Mutating a nanobody against a Staphylococcus amidohydrolase

Target, Staphylococcus amidohydrolase: KEVQTVLGFHNDPSRPVSTFAIKTGAITSAVDRFEFNIKGVGGHAAKPEQCNDPVIVLAQLINSIQSIVSRNLSAFHEAVVTIGQISCGNTWNVIAVHAYVQGTVRSFDPVVRKLGETRLQDIADGLAQAYNMKINLNYTHLPGAVMNDEALTYKAIAVAQHVGYKVEMMEQPLTIGEDFSG

Starting nanobody, numbered sequentially rather than by an antibody scheme: DVQLVESGGGLVQAGGSLRVSCAASGRTDDVMLVGWFRQAPGKEREFVAAIPLINGNTYYADSVKGRFTISRDSAKNTVYLQMNSLKPEDTAVYYCAASEWISLDGLYRPEKYDYWGQGTQVTVSS

A model of the two together, with the target as the first chain:
Amino acid sequence: KEVQTVLGFHNDPSRPVSTFAIKTGAITSAVDRFEFNIKGVGGHAAKPEQCNDPVIVLAQLINSIQSIVSRNLSAFHEAVVTIGQISCGNTWNVIAVHAYVQGTVRSFDPVVRKLGETRLQDIADGLAQAYNMKINLNYTHLPGAVMNDEALTYKAIAVAQHVGYKVEMMEQPLTIGEDFSG
Amino acid sequence: DVQLVESGGGLVQAGGSLRVSCAASGRTDDVMLVGWFRQAPGKEREFVAAIPLINGNTYYADSVKGRFTISRDSAKNTVYLQMNSLKPEDTAVYYCAASEWISLDGLYRPEKYDYWGQGTQVTVSS
């Protein structure tokens, strides 16, 4: 069967009842997931000179990736880079052999999406060189931003106004992902 | 660099149990993820279970969840797959696989694993 039009609605609890919020273009974020593996050389905590401590590199990675949003992103674009989970180490007196990190990048503009991925890789490569340590980035693209068709958007506005809803044009998209965008 | 040897396969009646083992040797310090895959005749290898070696979590394909258990004995550099309530559709060659890298998004994908064993046959008769 041929499908001509797909219409979807998203509840926004931050808006008053009987208000219909809409925007042409992107209305939800693209969702990306990243994973870092940092391979060190472990050993006794009292003998760091015989090891290559991945905790030191992990600390630099955590701080350095915040520069993506703060220094590399235009003030007219939005993105979020978040580390959600870190695993490293087994016990207090042993330098770890490995650190694992996973997180997410949220963006709306495909150029910004690519910037996030590229900057994560460049930062990892730089830290690997600086500390003589292997760092691997796995980057997964999940569903993209939800895009409203312009003509259908104005038709939806007209219908909402006809039935008595107050229609608000959104100035900025939402940062949450949407299942049917991909 | 890393050698994986599976053992413990065989013939078992439906409803029965079997335990397969994967012994690792060589540069085992490089291994961060161990998984089990299986391949039935004429089909692609499919994911069965995996255990990342840094956080103790275990992961299973939906088709085996609740029936199979993956576990590790680090002292013996061995990973086990306990298979209970076996069904004829579990018949396959079971492969142990290992990776130098952890990818939780990629656990189910054979191309994410660097080292493979030669496999052990499991046959479940009806």

Every structure here is modeled, and every verdict on binding is a prediction drawn from those models, not a measurement.

1. Are isoleucine in place of the binder's Asp30, phenylalanine in place of Met32 and threonine in place of Asp105 neutral for binding? Asp30 grazes target Lys39, Met32 rests on target His98, and Asp105 forms a salt bridge to target Arg33 and a hydrogen bond to target Thr140. Prediction: No, they are detrimental. No reliable pose emerges, though losing the charge pair may contribute. The starting design remains the baseline.

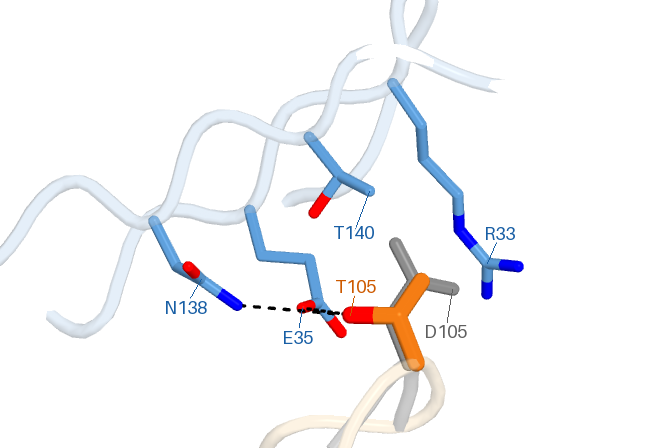
Threonine in place of Asp105 near target Arg33 and Thr140, with the old side chain gray, the new one orange and target residues blue. The close-ups each come from a single predicted structure, whose polar contacts are dashed; the text goes by what most predictions agree on, which may be fewer bonds.

2. Are leucine in place of Ser103, tyrosine in place of Leu104 and serine in place of Asp105 likely to make the binder stickier? Ser103 and the Leu104 backbone hydrogen-bond to target Glu35, while Asp105 pairs with target Arg33. Prediction: No, likely less sticky. The binder's placement is uncertain, so disrupted polar contacts are only a possible cause.

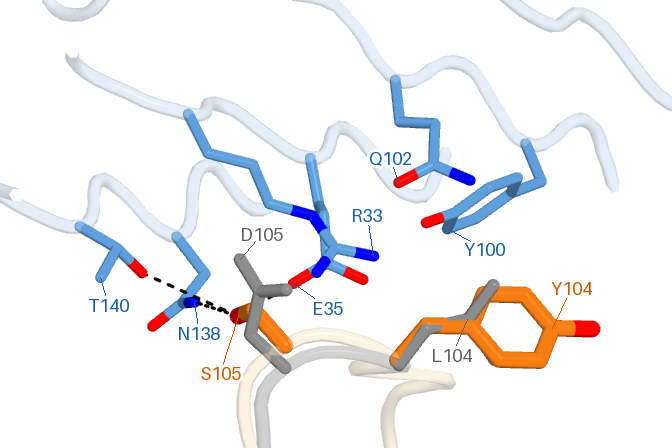
Serine in place of Asp105 and tyrosine in place of Leu104, near target Arg33, Glu35 and Tyr100.

3. Would I regret ordering glycine in place of Glu100, leucine in place of Ser103 and alanine in place of Leu107? Glu100 holds target Lys39 by charge and a backbone hydrogen bond, Ser103 bonds to target Glu35, and Leu107 has no lasting contact. Prediction: Probably; binding gets worse. Two polar side chains disappear, but without a dependable pose neither can be blamed.

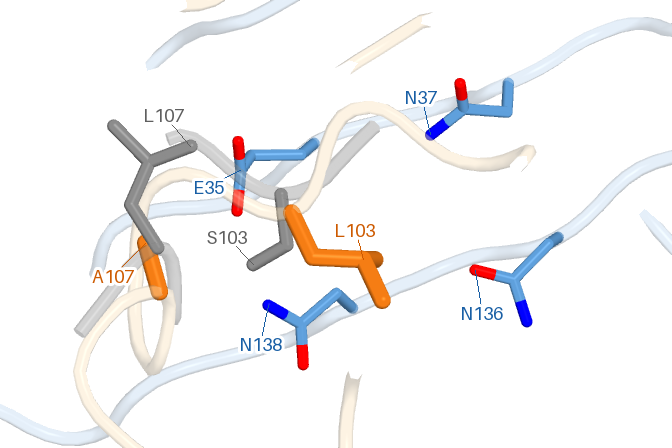
Leucine in place of Ser103 and alanine in place of Leu107, with target Glu35 and Asn138.

4. Is a variant with threonine in place of Trp101, asparagine in place of Ile102 and histidine in place of Leu104 neutral for binding? Together, the old side chains cover target Asn37, Lys39, Asn136, His98 and Tyr100. Prediction: No, it is strongly detrimental. The model finds no convincing arrangement, plausibly because so much nonpolar surface is gone.

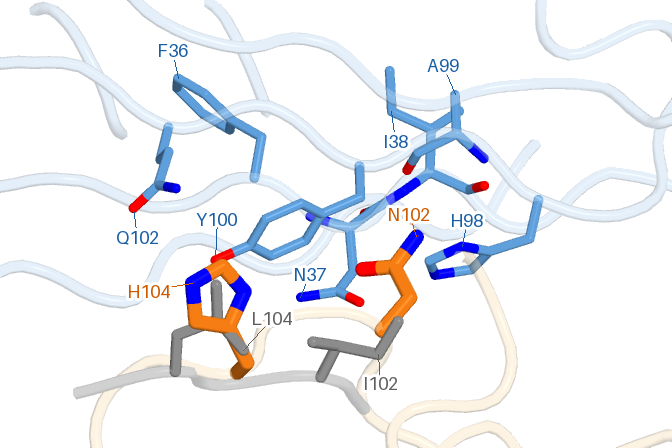
Asparagine in place of Ile102 and histidine in place of Leu104, overlaid on the baseline pose near target Asn37, His98 and Tyr100.

5. Should leucine in place of both Met32 and Ile102, with aspartate in place of Leu104, make the binder stickier? The old residues lie against target His98 and Tyr100. Prediction: No, likely about the same, so the baseline stays. Both leucines touch target His98, and Asp104 adds hydrogen bonds to target Tyr100 and Gln102. Repulsion from target Glu35 may offset those gains.

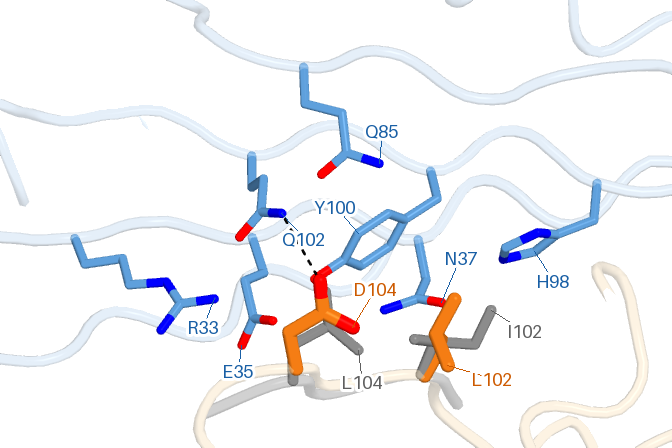
Aspartate in place of Leu104 and leucine in place of Ile102, near target Glu35, Tyr100 and Gln102.

6. Would I regret ordering tyrosine in place of Asn55, phenylalanine in place of Trp101 and isoleucine in place of Leu104? Asn55 just reaches target Ser87, Trp101 covers target Asn37, Lys39 and Asn136, and Leu104 leans on target Tyr100. Prediction: No, binding improves, and this becomes the baseline. Tyr55 meets target Ser87 and Tyr100, and Phe101 adds target Lys134, although Ile104 loses its packing. Broader aromatic contact may explain the gain.

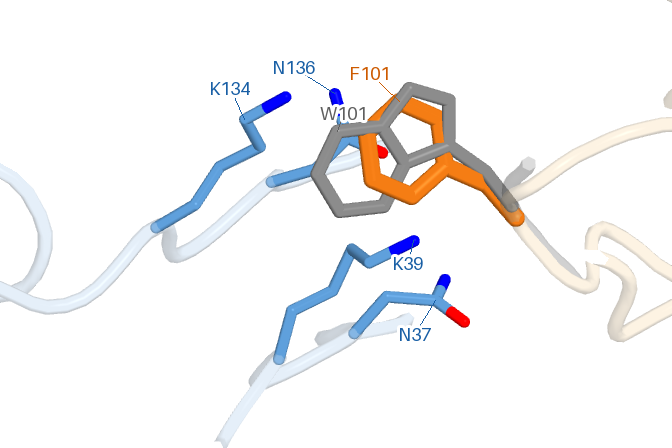
Phenylalanine in place of Trp101, near target Asn37, Lys39, Lys134 and Asn136.

7. Are threonine in place of Val31, leucine in place of Ile104 and glutamate in place of Asp105 neutral for binding? Val31 has no stable partner, the Ile104 backbone bonds to target Glu35, and Asp105 engages target Arg33 and Thr140. Prediction: No, they are highly beneficial, and all enter the baseline. Thr31 hydrogen-bonds to target Lys39 and touches target His98, while Leu104 regains target Tyr100. Glu105 trades the salt bridge for packing against target Arg33 and adds a backbone bond to target Glu35. Tyr55 also gains hydrogen bonds to target Ser87 and His98, so the benefit may be shared.

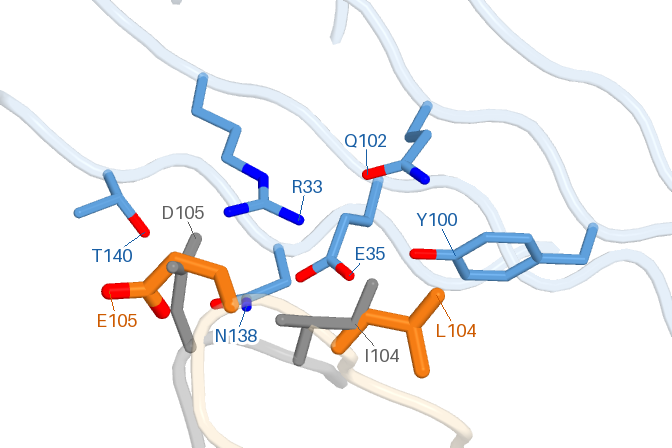
Glutamate in place of Asp105 and leucine in place of Ile104, near target Arg33, Glu35 and Tyr100.

8. Are valine in place of Pro52, histidine in place of Ser99 and tryptophan in place of Phe101 likely to make the binder stickier? Only Phe101 has steady contacts, with target Asn37, Lys39, Lys134 and Asn136. Prediction: Yes, likely stickier, and this is the new baseline. Trp101 touches the same residues, while Val52 and His99 have no regular partners, so the contacts leave the improvement unexplained.

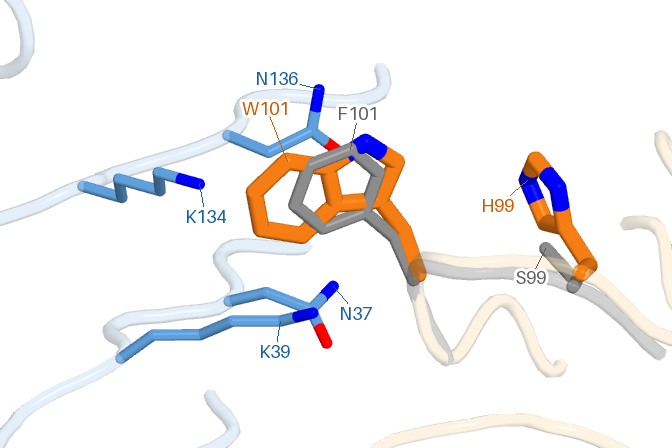
Tryptophan in place of Phe101 and histidine in place of Ser99, with target Lys39 and Lys134.

9. Would I regret ordering phenylalanine in place of Tyr55, leucine in place of Ser103 and aspartate in place of Glu105? Tyr55 hydrogen-bonds to target Ser87 and His98, Ser103 to target Glu35 and Asn138, and Glu105 to target Thr140. Prediction: Probably; binding gets much worse. Phe55 and Leu103 keep some packing but lose their hydrogen bonds. Removing both hydroxyls seems to outweigh the salt bridge from Asp105 to target Arg33.

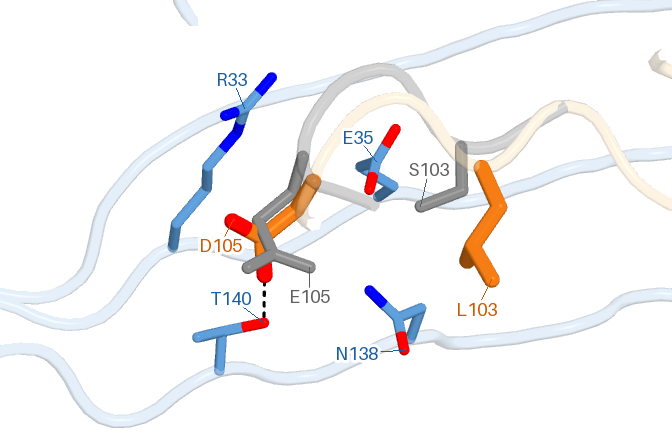
Aspartate in place of Glu105 and leucine in place of Ser103, near target Arg33, Glu35 and Asn138.

10. Is it neutral to put isoleucine in place of Thr31, tyrosine in place of Leu104 and glycine in place of Glu105? Thr31 bonds to target Lys39, Leu104 touches target Tyr100, and Glu105 lies along target Arg33 and Thr140. Prediction: No, it is very detrimental. Tyr104 keeps the old contacts, but Ile31 disengages and Gly105 hardly reaches the target, making those two the likelier causes.

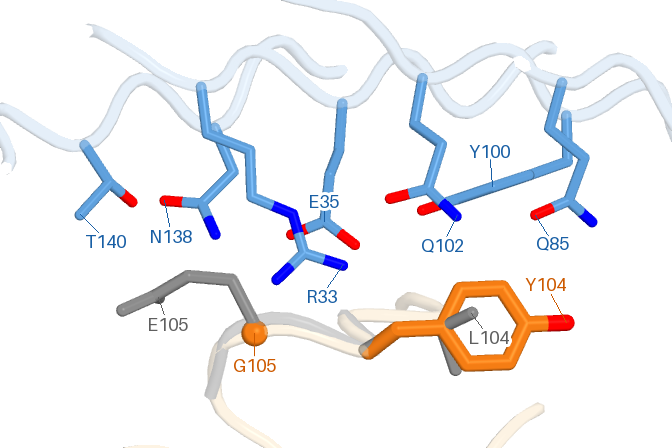
Tyrosine in place of Leu104 and glycine in place of Glu105, near target Arg33, Tyr100 and Thr140.

11. Should leucine in place of Ile102, lysine in place of Ser103 and phenylalanine in place of Leu104 make the binder stickier? Ile102 and Leu104 contact target Tyr100, and Ser103 bonds to target Glu35 and Asn138. Prediction: No, likely far less sticky. The packing survives, but Lys103 loses the serine's hydrogen bonds and forms no salt bridge to target Glu35, perhaps because it is too long.

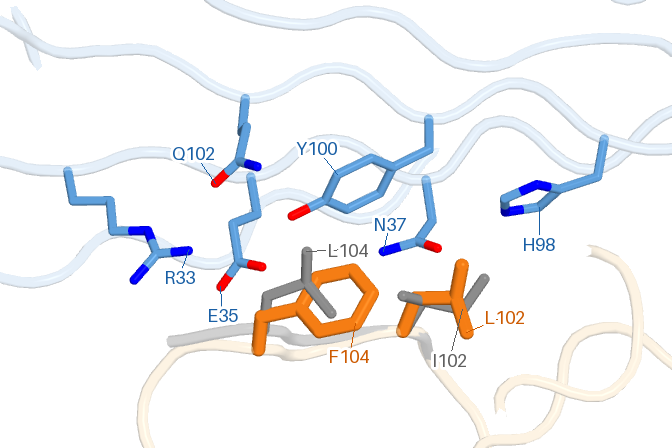
Leucine in place of Ile102 and phenylalanine in place of Leu104, near target His98 and Tyr100.

12. Would I regret ordering glutamine in place of Thr31, lysine in place of Tyr55 and serine in place of Lys112? Thr31 bonds to target Lys39, Tyr55 to target Ser87 and His98, and Lys112 to target Asn138. Prediction: Probably; binding falls sharply. The binder sits differently, with Gln31 bonded to target Gly40, Lys55 to target Cys51 and Asn52, and Ser112 unengaged. These contacts appear to be poor substitutes.

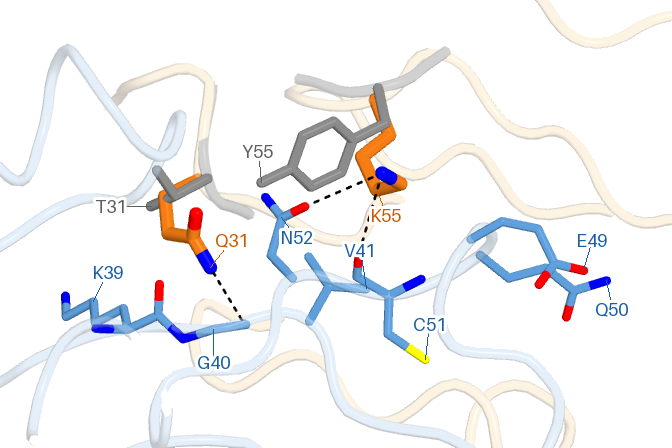
Lysine in place of Tyr55 and glutamine in place of Thr31 near target Gly40, Cys51 and Asn52, with the old binder overlaid on the new pose.

13. Is serine in place of both Tyr55 and Glu105, with leucine in place of Ser103, a neutral change? Tyr55 engages target Ser87, Cys88 and His98, while the other two span target Arg33, Glu35, Asn138 and Thr140. Prediction: No, it is severely detrimental. Ser105 bonds to target Glu35, Asn138 and Thr140, but that apparently cannot make up for Ser55 losing contact and Leu103 losing hydrogen bonds.

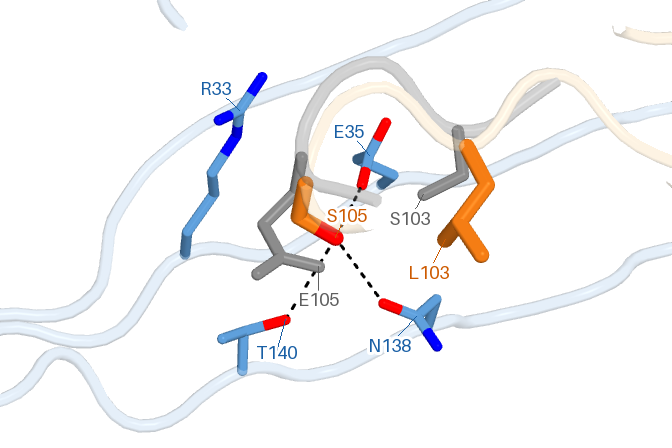
Serine in place of Glu105 and leucine in place of Ser103, near target Glu35, Asn138 and Thr140.

14. Are glutamine in place of Thr31, serine in place of Tyr55 and methionine in place of Ser103 likely to make the binder stickier? The old residues' hydrogen-bond partners include target Lys39, His98 and Glu35, respectively. Prediction: No, likely much less sticky. No trustworthy pose results, possibly because separate anchor points change at once.

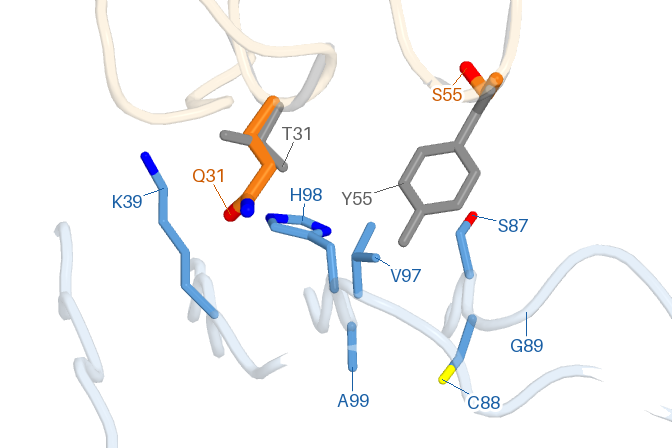
Serine in place of Tyr55 and glutamine in place of Thr31, overlaid on the baseline pose near target Lys39, Ser87 and His98.

15. Would I regret ordering isoleucine in place of Thr31, serine in place of Tyr55 and glutamate in place of Leu104? Thr31 and Tyr55 both touch target His98, and Leu104 touches target Tyr100. Prediction: Probably; binding is far weaker. Glu104 pairs with target Arg33 but leaves target Tyr100 and sits near the like-charged target Glu35. Ile31 and Ser55 make little or no contact, which likely adds to the cost.

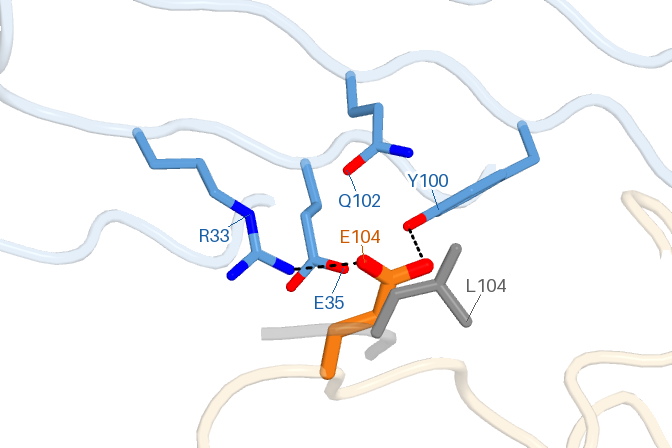
Glutamate in place of Leu104, near target Arg33, Glu35 and Tyr100.

16. Are tyrosine in place of Thr31, leucine in place of Tyr55 and glutamine in place of Ser103 neutral for binding? The old residues bond to target Lys39, Ser87, His98, Glu35 and Asn138. Prediction: No, they are highly detrimental. The pose is unresolved, but leucine lacks a hydroxyl, and the other two may be too large to preserve the bonds.

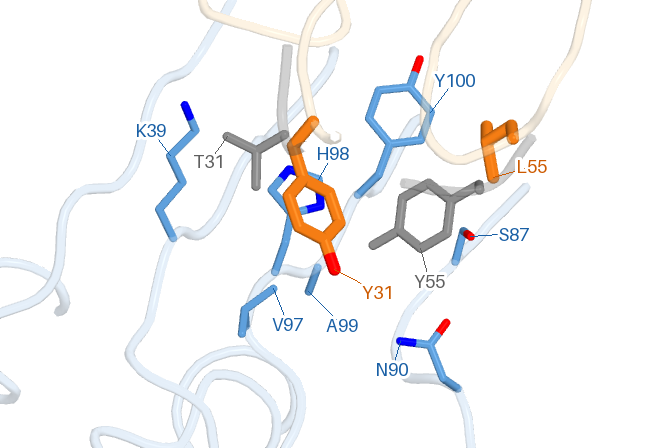
Tyrosine in place of Thr31 and leucine in place of Tyr55, with target Lys39, Ser87 and His98.

17. Should valine in place of Thr31, asparagine in place of Tyr55 and aspartate in place of Glu105 make the binder stickier? These mutations restore starting residues where the baseline bonds to target Lys39, His98 and Thr140. Prediction: No, likely far less sticky. The pose shifts, Val31 disengages, Asn55 only skims the surface, and Ser103 loses its hydrogen bonds. The salt bridge from Asp105 to target Arg33 seems too little compensation.

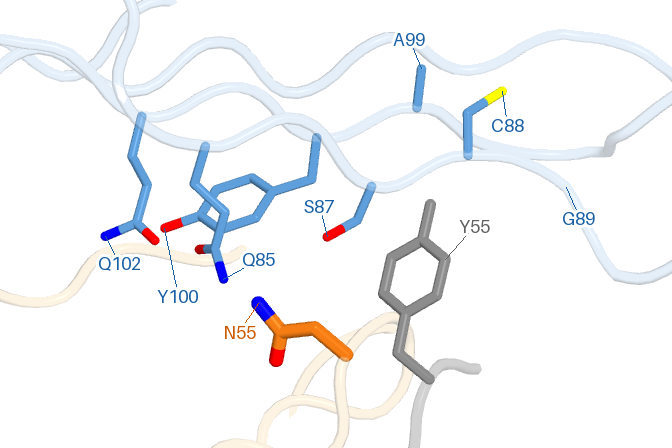
Asparagine in place of Tyr55, near target Gln85, Ser87 and Tyr100.

The best design is variant 8, predicted to bind far better than the start: DVQLVESGGGLVQAGGSLRVSCAASGRTDDTMLVGWFRQAPGKEREFVAAIVLIYGNTYYADSVKGRFTISRDSAKNTVYLQMNSLKPEDTAVYYCAAHEWISLEGLYRPEKYDYWGQGTQVTVSS

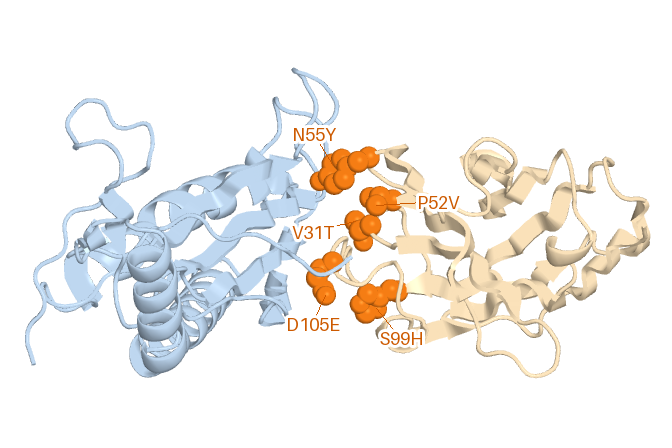
The final complex, with the target pale blue, the binder pale orange and side chains that differ from the start as orange spheres.

This design carries forward Thr31, Val52, Tyr55, His99 and Glu105. Because the mutations come in groups, their individual roles are inferences.

The predictions favor a CDR3 loop whose residues 100 to 105 make backbone hydrogen bonds along the target strand bearing Glu35, Asn37 and Lys39. They favor an aromatic at binder position 101, against target Lys39 and Lys134, and aliphatic side chains at 102 and 104, against target Tyr100, although aspartate at 104 is tolerated in one variant. A small serine suits 103, where it bonds to target Glu35 and Asn138. Glutamate suits 105, where it lies along target Arg33 and Thr140. Outside that loop, the models favor hydroxyls with the proper reach: threonine at 31 for target Lys39, and tyrosine at 55 for target Ser87 and His98.

The predictions argue against enlarging Ser103, replacing Thr31 or Tyr55, making 101, 102 and 104 polar together, or giving up fitted hydrogen bonds and packing for a salt bridge to target Arg33.